# Side-chain swaps in a nanobody directed at the TNT 1-94 Pol polyprotein

A surface crowded with both acidic and basic residues poses an awkward problem: a binder must replace the water around each charge it covers while also fitting the nonpolar patches in between. The largely helical site considered here was such a surface. It belongs to the retrovirus-related Pol polyprotein from transposon TNT 1-94 of rosids, of which the sequence below may be a single domain.

Target sequence: MKKKYQGTTRAKRQQLQLLRSEFETLRMKSGELVTDYFSQTMAIVNKMRIHDNKTEDVTIVEKILRSMTPKFNFVVCSIGKSNDIDELSIDELQSSLLIHEHKINKQGK

Starting nanobody (VHH): QVQLVESGGGLVQAEGSLRLSCLVSGDGDLDYVMGWYRQAPGKQREFVARITYFGKTRYADSVRGRFTISKDNSKKTLYLQMGSLQPEDTAVYYCRLSSSYSYWGQGTQVTVSS

Co-folded model of the target and the binder:
């Protein structure tokens, strides 16, 4: 049948616009853990994907890299300029950042 | 709002060169993944080249070694330098800016005669 959820279609468009804005503005906060930042980011990404958002993984990876706090600057630049960035999964990115976070925390003690 | 305006297309002989430009205006900047796509008549739009925020490039196999993508942040402009052009490169070329939403330009025609 042709029946549409016209009211829900407008509400879904508005929700997707809010999710996109939230995604674009979200940054890792000072003192925040990598796991917490990734949880927030992926919650937004997953919600956008429910609304058929087709954001490519490289865009998400680059957004995450741009959003890290300055403590991560060296590893961020290393990953961002690597030859395999198109092949890097979001899970692999998180693993790399967690390893670096652990090293930073050990050195601070 | 982001607006993308392509320019630099035209008619060129085979083995010639052409430089495409894409001006980013409005709220846009070059902090995003940007790229070039092309569409020949009756075909789907296909990937040509892209450049990331960190400057990492990727090319379609059909253009690798002949095309160079670059950007100039001070001019808010993305470029595609096309060399060794062939008739198969004839298409409308589109600039793309990829954030959580994709912005597209209106396209610029490139025609390569043999």
């Amino acid at each position: 049948m042709k029946k549409k959820y016209q009211g829900t279609t407008r509400a879904k468009r508005q929700q997707l616009q809010l999710l996109r804005s939230e995604f674009e503005t979200l940054r890792m906060k000072s003192g925040e853990l990598v796991t917490d930042y990734f949880s927030q980011t992926m919650a937004i990404v997953n919600k956008m994907r429910i609304h058929d958002n087709k954001t490519e993984d490289v865009t998400i990876v680059e957004k995450i890299l741009r959003s890290m706090t300055p403590k991560f600057n060296f590893v961020v630049c290393s990953i961002g300029k690597s030859n395999d960035i198109d092949e890097l999964s979001i899970d692999e990115l998180q693993s790399s950042l967690l390893i670096h976070e652990h090293k930073i925390n050990k050195q601070g003690k | 709002q982001v607006q993308l305006v392509e320019s630099g297309g035209g008619l060129v002989q085979a083995e010639g060169s052409l430089r495409l430009s894409c001006l980013v205006s409005g709220d846009g900047d070059l902090d995003y993944v940007m790229g070039w796509y092309r569409q020949a008549p009756g075909k789907q739009r296909e990937f040509v080249a892209r450049i990331t925020y960190f400057g990492k490039t990727r090319y379609a196999d059909s253009v690798r070694g002949r095309f160079t993508i670059s950007k100039d942040n001070s001019k808010k402009t993305l470029y595609l330098q096309m060399g060794s052009l062939q008739p198969e490169d004839t298409a409308v070329y589109y600039c793309r800016l990829s954030s959580s939403y994709s912005y597209w330009g209106q396209g610029t025609q490139v025609t390569v005669s043999s």

All structures and outcomes were computed, and none was checked by experiment. Residues are numbered sequentially along each chain, without an antibody numbering scheme.

In the starting model, the binder's CDR1 reached the target's Arg66, and CDR2 lay across Glu62, a nonpolar patch and Asp86. CDR3 met Arg20, Phe23, Glu24 and the loop spanning Asn53 to Glu56. Each trial was made on the best design so far, called the current lead, and compared with it.

## Trial 1: S100L

S100L ranked lower than the starting design. In CDR3, Ser100 had rested against the target's Arg20 and Phe23, hydrogen-bonded to Glu24, and made backbone hydrogen bonds to Arg20, Glu24, Asn53 and Thr55. The variant could not be placed reliably. Leucine adds bulk and lacks a hydroxyl, either of which may have mattered with the surrounding loop unchanged.

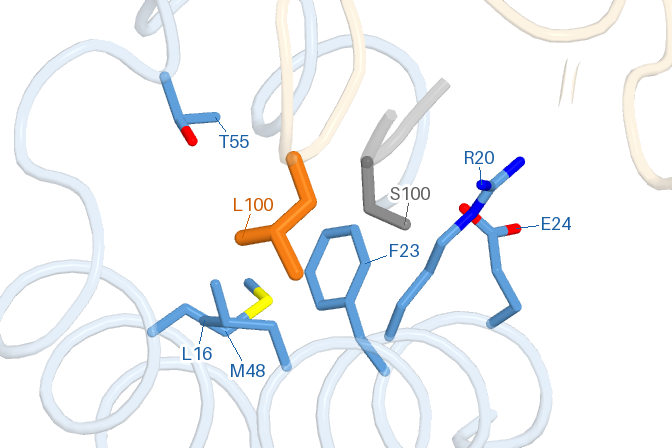
S100L beside target Arg20, Phe23 and Glu24, with the old side chain in gray, the new one in orange and target residues in blue. In every panel, a dashed line is a polar contact in that particular model; the discussion ignores those that don't recur across predictions.

## Trial 2: R50K and S99T

R50K with S99T ranked about level with the current lead and was not kept. In CDR2, Arg50 had formed a salt bridge with the target's Asp86, whereas Lys50 paired with Glu56, so the positive charge still had a partner. CDR3 Thr99, like the serine before it, only grazed target Glu24, Thr55 and Thr59. The binder's Tyr53 and Phe54 gained contacts with Glu62, to no net benefit.

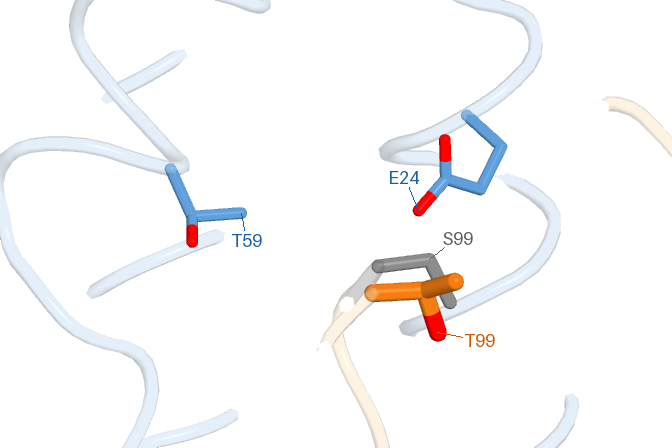
S99T near target Glu24 and Thr59.

## Trial 3: F54A and S100D

The combination of F54A and S100D was computed to be unfavorable, and its binding geometry was uncertain. CDR2 Phe54 had covered the target's Glu62, Leu65, Val76 and Gly80, a span that alanine cannot match. Aspartate at binder position 100 would also bring a negative charge toward Glu24. Either swap could have been responsible.

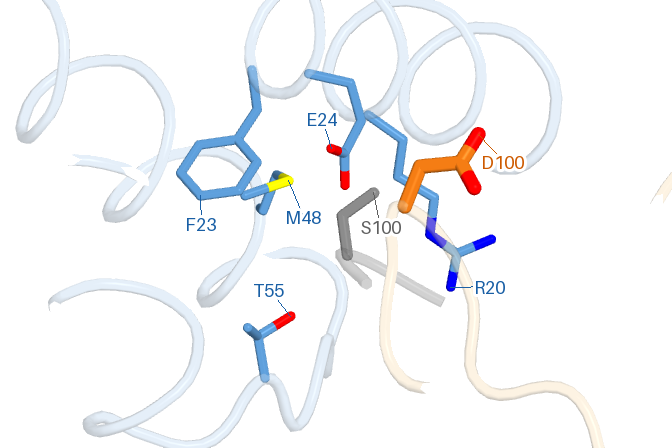
S100D, laid onto the earlier design's pose, near target Arg20, Phe23 and Glu24.

## Trial 4: Y32W and S100N

Together, Y32W and S100N were expected to hurt. CDR1 Tyr32 had only brushed the target's Glu24 and Arg66, while Ser100 sat within a web of hydrogen bonds. Both replacements were larger and may have crowded the interface, but no dependable pose emerged to test that idea.

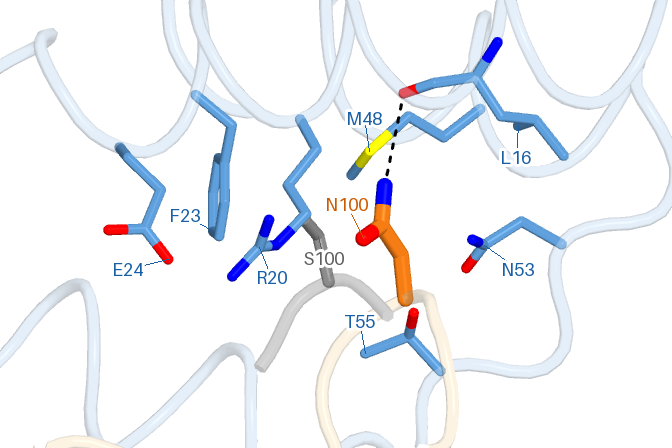
S100N among target Arg20, Phe23, Glu24, Asn53 and Thr55.

## Trial 5: S98D

S98D left the ranking essentially unchanged and was not adopted. CDR3 Ser98 had made only glancing contact with the target's Thr59, so there may have been little to lose. The variant's placement was doubtful, however, making this weak evidence that a negative charge was tolerated.

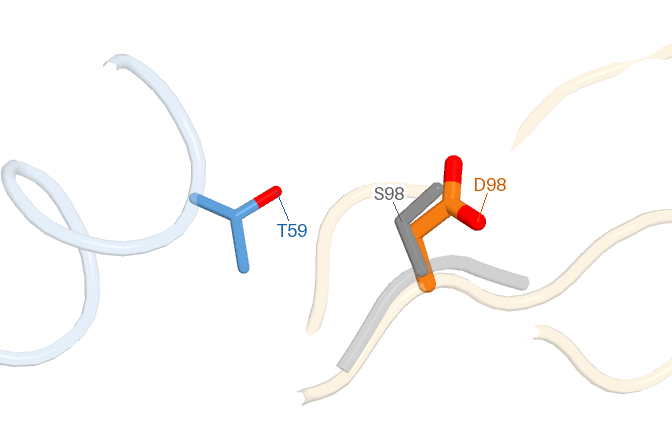
S98D next to target Thr59.

## Trial 6: Y101L

With Y101L, the design ranked lower. CDR3 Tyr101 had lain against the target's Arg20, and the leucine variant gave no trustworthy pose. Aromatic rings pair well with arginine, and the starting design may have relied on that contact to hold its position.

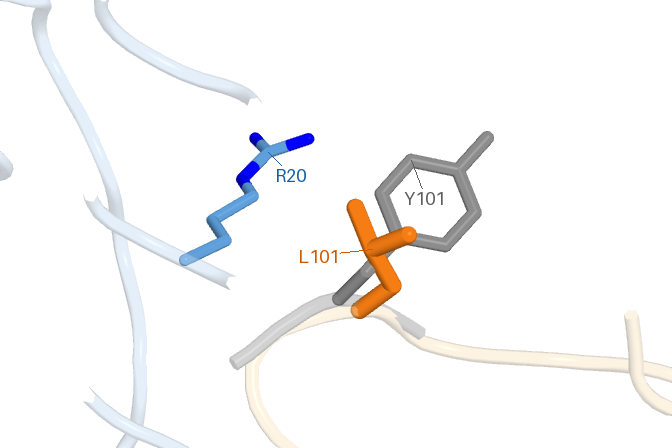
Y101L beside target Arg20.

## Trial 7: V33P and Y101L

V33P together with Y101L ranked far higher and became the current lead. CDR1 Val33 had scarcely reached the target's Thr59 and Glu62, whereas Pro33 sat against Thr59. Leu101 maintained the contact with Arg20. Elsewhere, the binder's Tyr32 met Thr59, Tyr53 met Glu62 and Arg50 added a salt bridge to Glu56, although Ser100 lost its backbone hydrogen bond to Glu24.

Because Y101L alone had ranked lower, the gain depended on proline, whether by itself or in concert with leucine. Its ring restricts the backbone and may have held this part of the binder in a shape suited to the target's helix.

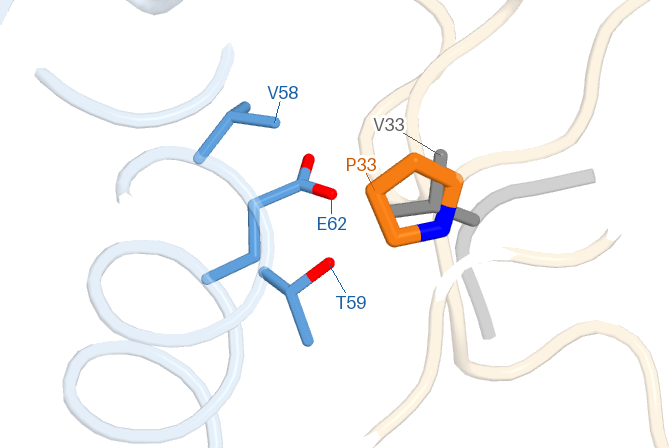
V33P facing target Val58, Thr59 and Glu62.

## Trial 8: R50Q and S98V

R50Q and S98V were jointly computed to be strongly unfavorable, leaving no convincing pose. In the current lead, Arg50 had bridged the target's Glu56 and Asp86, and the backbone of Ser98 had hydrogen-bonded to Thr59. Neutral glutamine cannot form salt bridges, while branched valine might have disturbed CDR3. Their effects could not be separated.

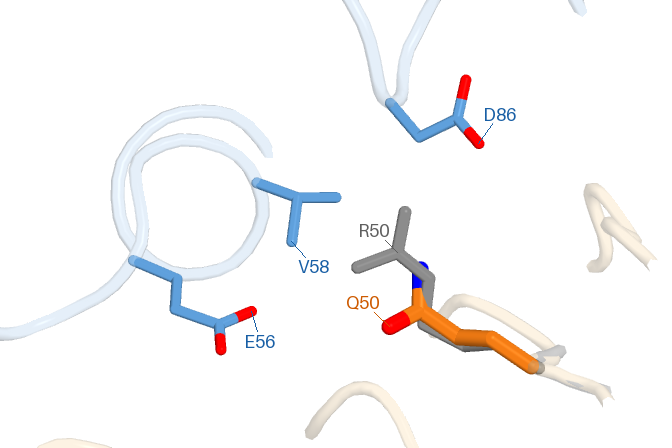
R50Q near target Glu56, Val58 and Asp86.

## Trial 9: T52D

T52D ranked far lower. CDR2 Thr52 had both hydrogen-bonded to the target's Glu62 and nestled against it. The variant's pose was unresolved, but aspartate would remove threonine's hydroxyl and methyl groups and set one carboxylate beside another, a plausible source of repulsion.

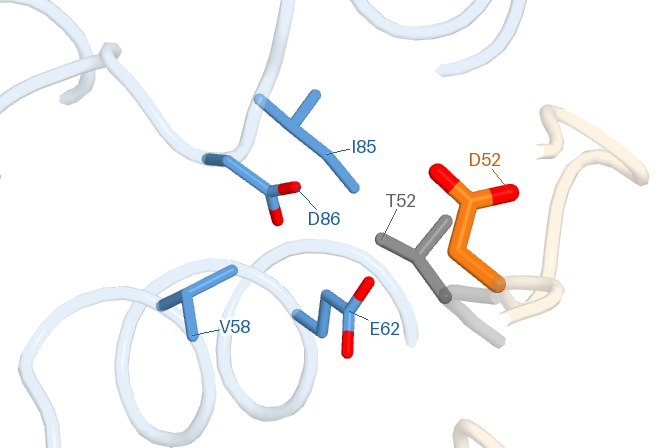
T52D near target Val58, Glu62, Ile85 and Asp86.

## Trial 10: R96G

R96G was expected to hurt badly, and the complex could not be modelled with confidence. CDR3 Arg96 had formed a salt bridge with the target's Glu56. Glycine removes that charge and loosens the backbone at the base of the loop, so both pairing and loop shape may have suffered.

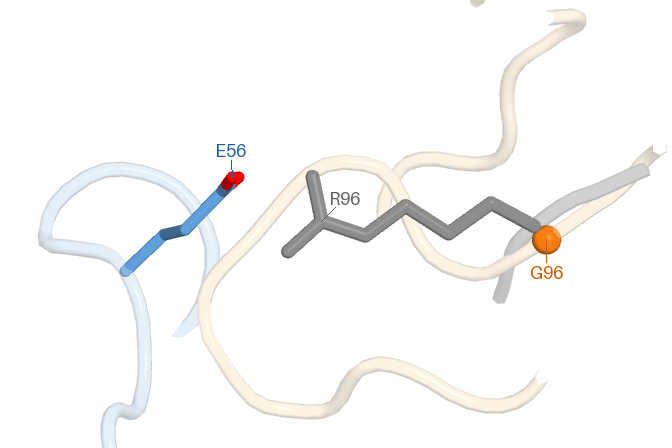
R96G, laid onto the earlier design's pose, opposite target Glu56.

## Trial 11: F54V

On its own, F54V ranked well below the current lead. Phe54 had spread across the target's Glu62, Leu65, Val76 and Gly80, while its backbone hydrogen-bonded to Glu62. No reliable pose was found with valine. Since valine is also nonpolar, the patch probably required the reach and flat shape of the ring.

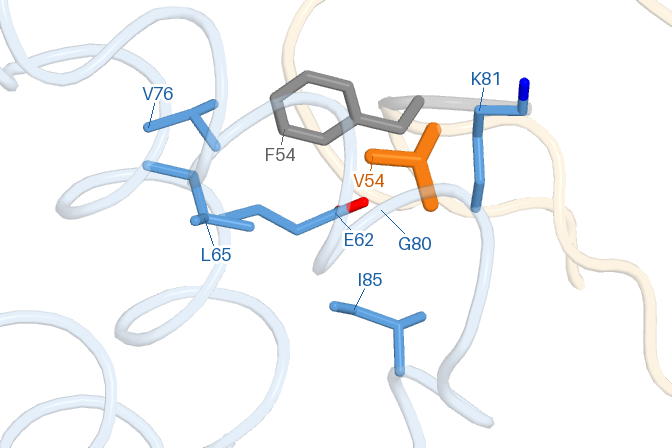
F54V over target Glu62, Leu65, Val76 and Gly80.

## Trial 12: T52S

T52S was computed to be highly unfavorable, with no well-defined placement on the target. Serine retains a hydroxyl that could bond to the target's Glu62 and lacks only threonine's methyl group. Taken with T52D, this suggested that the branched side chain mattered, perhaps for packing or for aiming the hydroxyl.

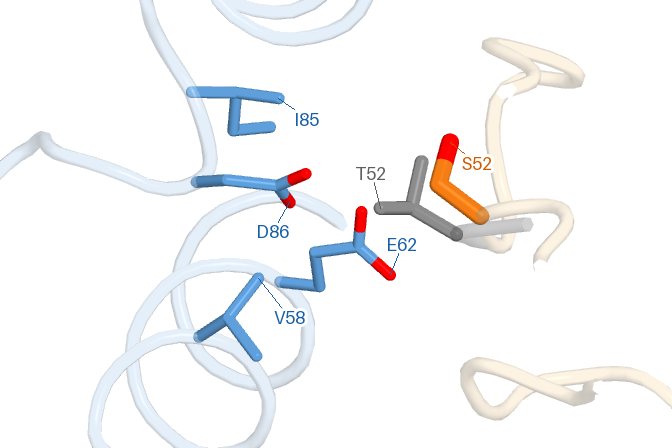
T52S beside target Val58 and Glu62.

## Trial 13: Y53K and L101W

Pairing Y53K with L101W sent the design much lower in the ranking and left its pose in doubt. CDR2 Tyr53 had lain against the target's Glu62 and Arg66, with a backbone hydrogen bond to Glu62. Lysine would replace the ring with a positive charge close to Arg66. Tryptophan would add considerable bulk where Leu101 had met Arg20, so neither swap could be singled out.

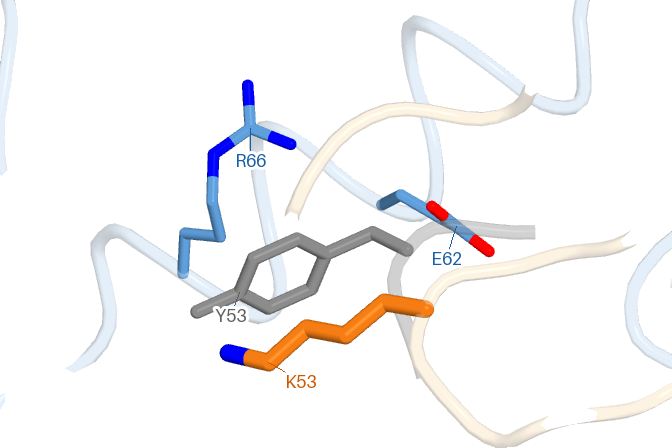
Y53K near target Glu62 and Arg66.

## Trial 14: Y53V and L101F

Y53V with L101F was likewise expected to hurt greatly, and no credible pose was obtained. Valine was probably too short to reproduce Tyr53's contacts with the target's Glu62 and Arg66. As in the previous trial, however, loss of that ring coincided with a larger side chain facing Arg20, leaving the cause ambiguous.

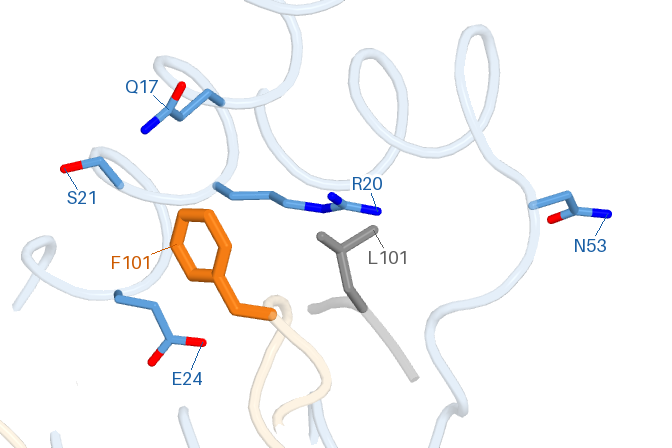
L101F near target Gln17, Arg20, Ser21 and Glu24.

## Trial 15: P33I and R50K

P33I combined with R50K ranked far lower, and its orientation on the target was unclear. The swaps replaced the proline resting on the target's Thr59 and the arginine linking Glu56 with Asp86. Lys50 had been tolerated in trial 2, which cast suspicion on the loss of proline, although arginine had since acquired a second partner.

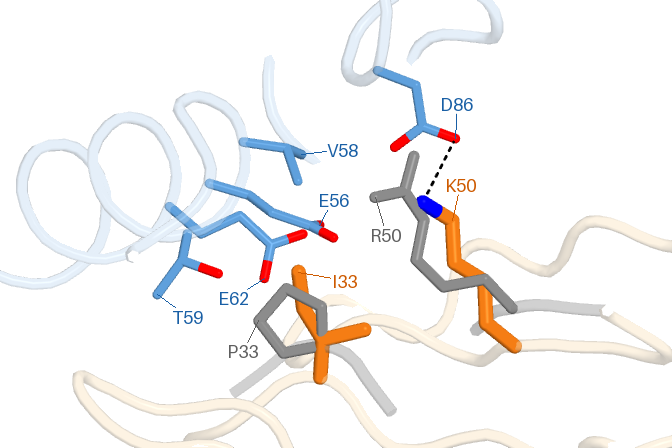
P33I and R50K near target Glu56, Thr59, Glu62 and Asp86.

## Trial 16: P33N and L101Y

The outcome of P33N plus L101Y was computed to be very unfavorable, again without a settled pose. Tyrosine restored the original side chain opposite the target's Arg20, while asparagine put a more flexible, polar residue by Thr59. The result was consistent with an important role for Pro33 but did not isolate it.

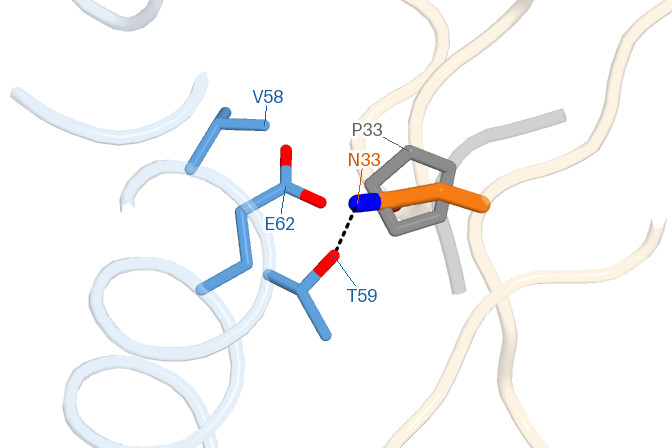
P33N near target Val58, Thr59 and Glu62.

## Trial 17: S99A

S99A ranked higher and was carried forward. Ser99 had lightly touched the target's Glu24, Thr55 and Thr59, and Ala99 stayed just within reach of the two threonines. These contacts did not explain the gain. Alanine may have spared the cost of partly burying a hydroxyl that had no partner on the target.

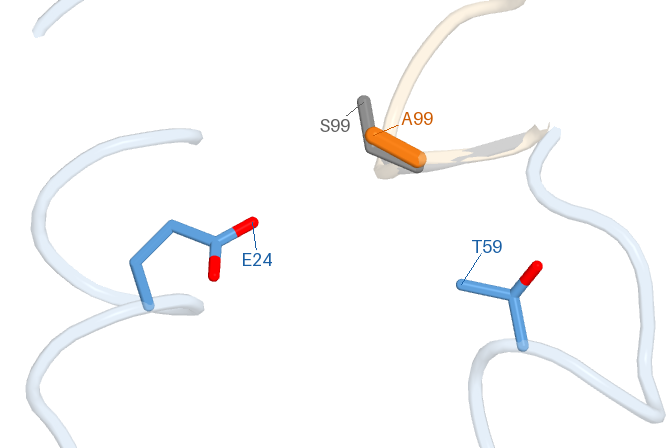
S99A near target Glu24 and Thr59.

## Trial 18: S100L and L101A

S100L with L101A was expected to help, and the variant became the current lead. Ser100 had contacted the target's Arg20, Phe23 and Met48, with backbone hydrogen bonds to Asn53 and Thr55. Leu100 lay against Arg20 and Phe23, and its backbone bonded to Arg20 and Thr55. Ala101 largely gave up the contact that leucine had made with Arg20. The design also lost Pro33's contact with Val58 and Arg50's salt bridge to Glu56.

Leucine suits the ring of Phe23 and the aliphatic stretch of Arg20, yet S100L had ranked lower in trial 1. A smaller neighbor may now have made room for it, or the intervening swaps may have changed its setting.

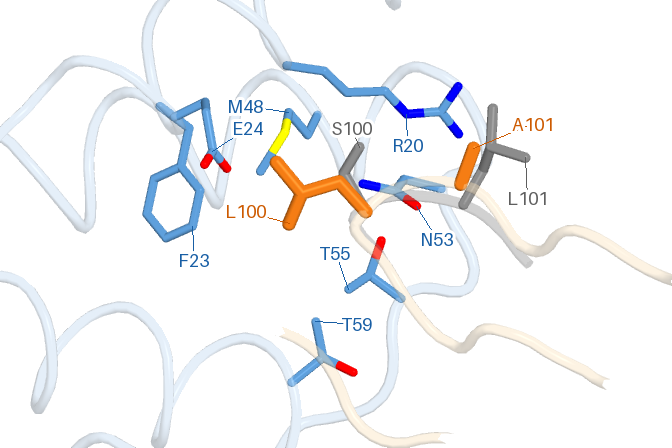
S100L and L101A near target Arg20, Phe23, Glu24 and Thr55.

## Trial 19: F54W and L100S

F54W with L100S ranked lower and was not kept. Trp54 covered the same target residues as phenylalanine and extended to Arg66 and Lys81, but the backbone hydrogen bond to Glu62 disappeared, as did Tyr53's packing against that residue. Ser100 still touched Arg20 and Phe23 but lacked the backbone bond to Arg20. The larger ring may have shifted CDR2, or the smaller residue may have fitted less well in CDR3.

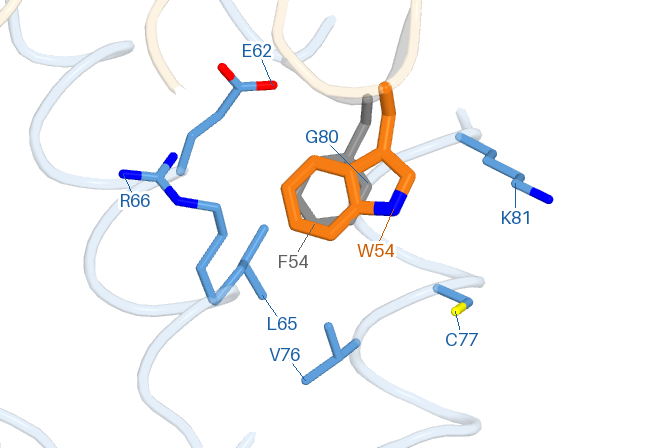
F54W over target Glu62, Leu65, Arg66, Val76, Gly80 and Lys81.

## The final design

The best design came from trial 18 and carried V33P, S99A, S100L and Y101A relative to the start. It ranked far higher than the starting nanobody, and its interface was predicted with moderate confidence.

Final sequence: QVQLVESGGGLVQAEGSLRLSCLVSGDGDLDYPMGWYRQAPGKQREFVARITYFGKTRYADSVRGRFTISKDNSKKTLYLQMGSLQPEDTAVYYCRLSALASYWGQGTQVTVSS

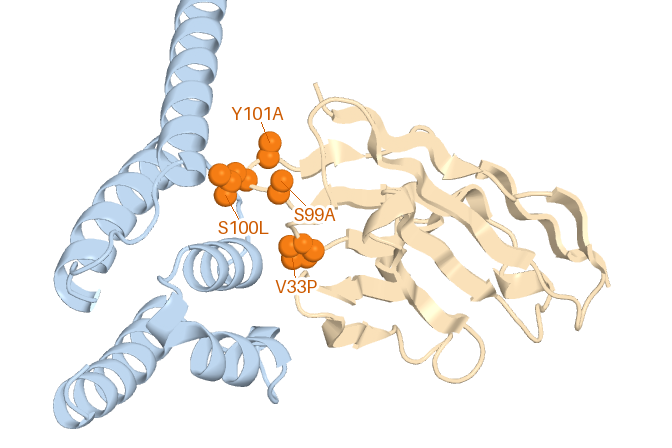
The final complex, with the target in pale blue, the binder in pale orange and side chains that differ from the start as orange spheres.

## What the predictions favor at this site

The predictions favored a CDR2 closely fitted around the target's Glu62. Binder position 52 needed threonine's hydroxyl and branching, and position 54 did best with a phenyl ring over Leu65, Val76 and Gly80. Tyr53 covered Glu62 and Arg66, although it was never changed alone.

Positive side chains faced the target's outlying acids, with the binder's Arg96 paired to Glu56 and its Arg50 and Arg58 to Asp86. In CDR1, proline at position 33 was favored against Thr59, while Asp31 formed a salt bridge with Arg66 and Tyr32 hydrogen-bonded to Glu24. In CDR3, the preferred arrangement was a leucine at position 100, against Arg20 and Phe23, flanked by two alanines.

The predictions argued against shrinking Phe54, replacing Thr52 with serine or aspartate, and removing the side chain of Arg96. Paired swaps also counseled caution about losing Pro33, Tyr53 or the charge at position 50. Swaps at positions 100 and 101 were best judged in combination, because a leucine that ranked lower alone could belong to a higher-ranking design once other residues had changed.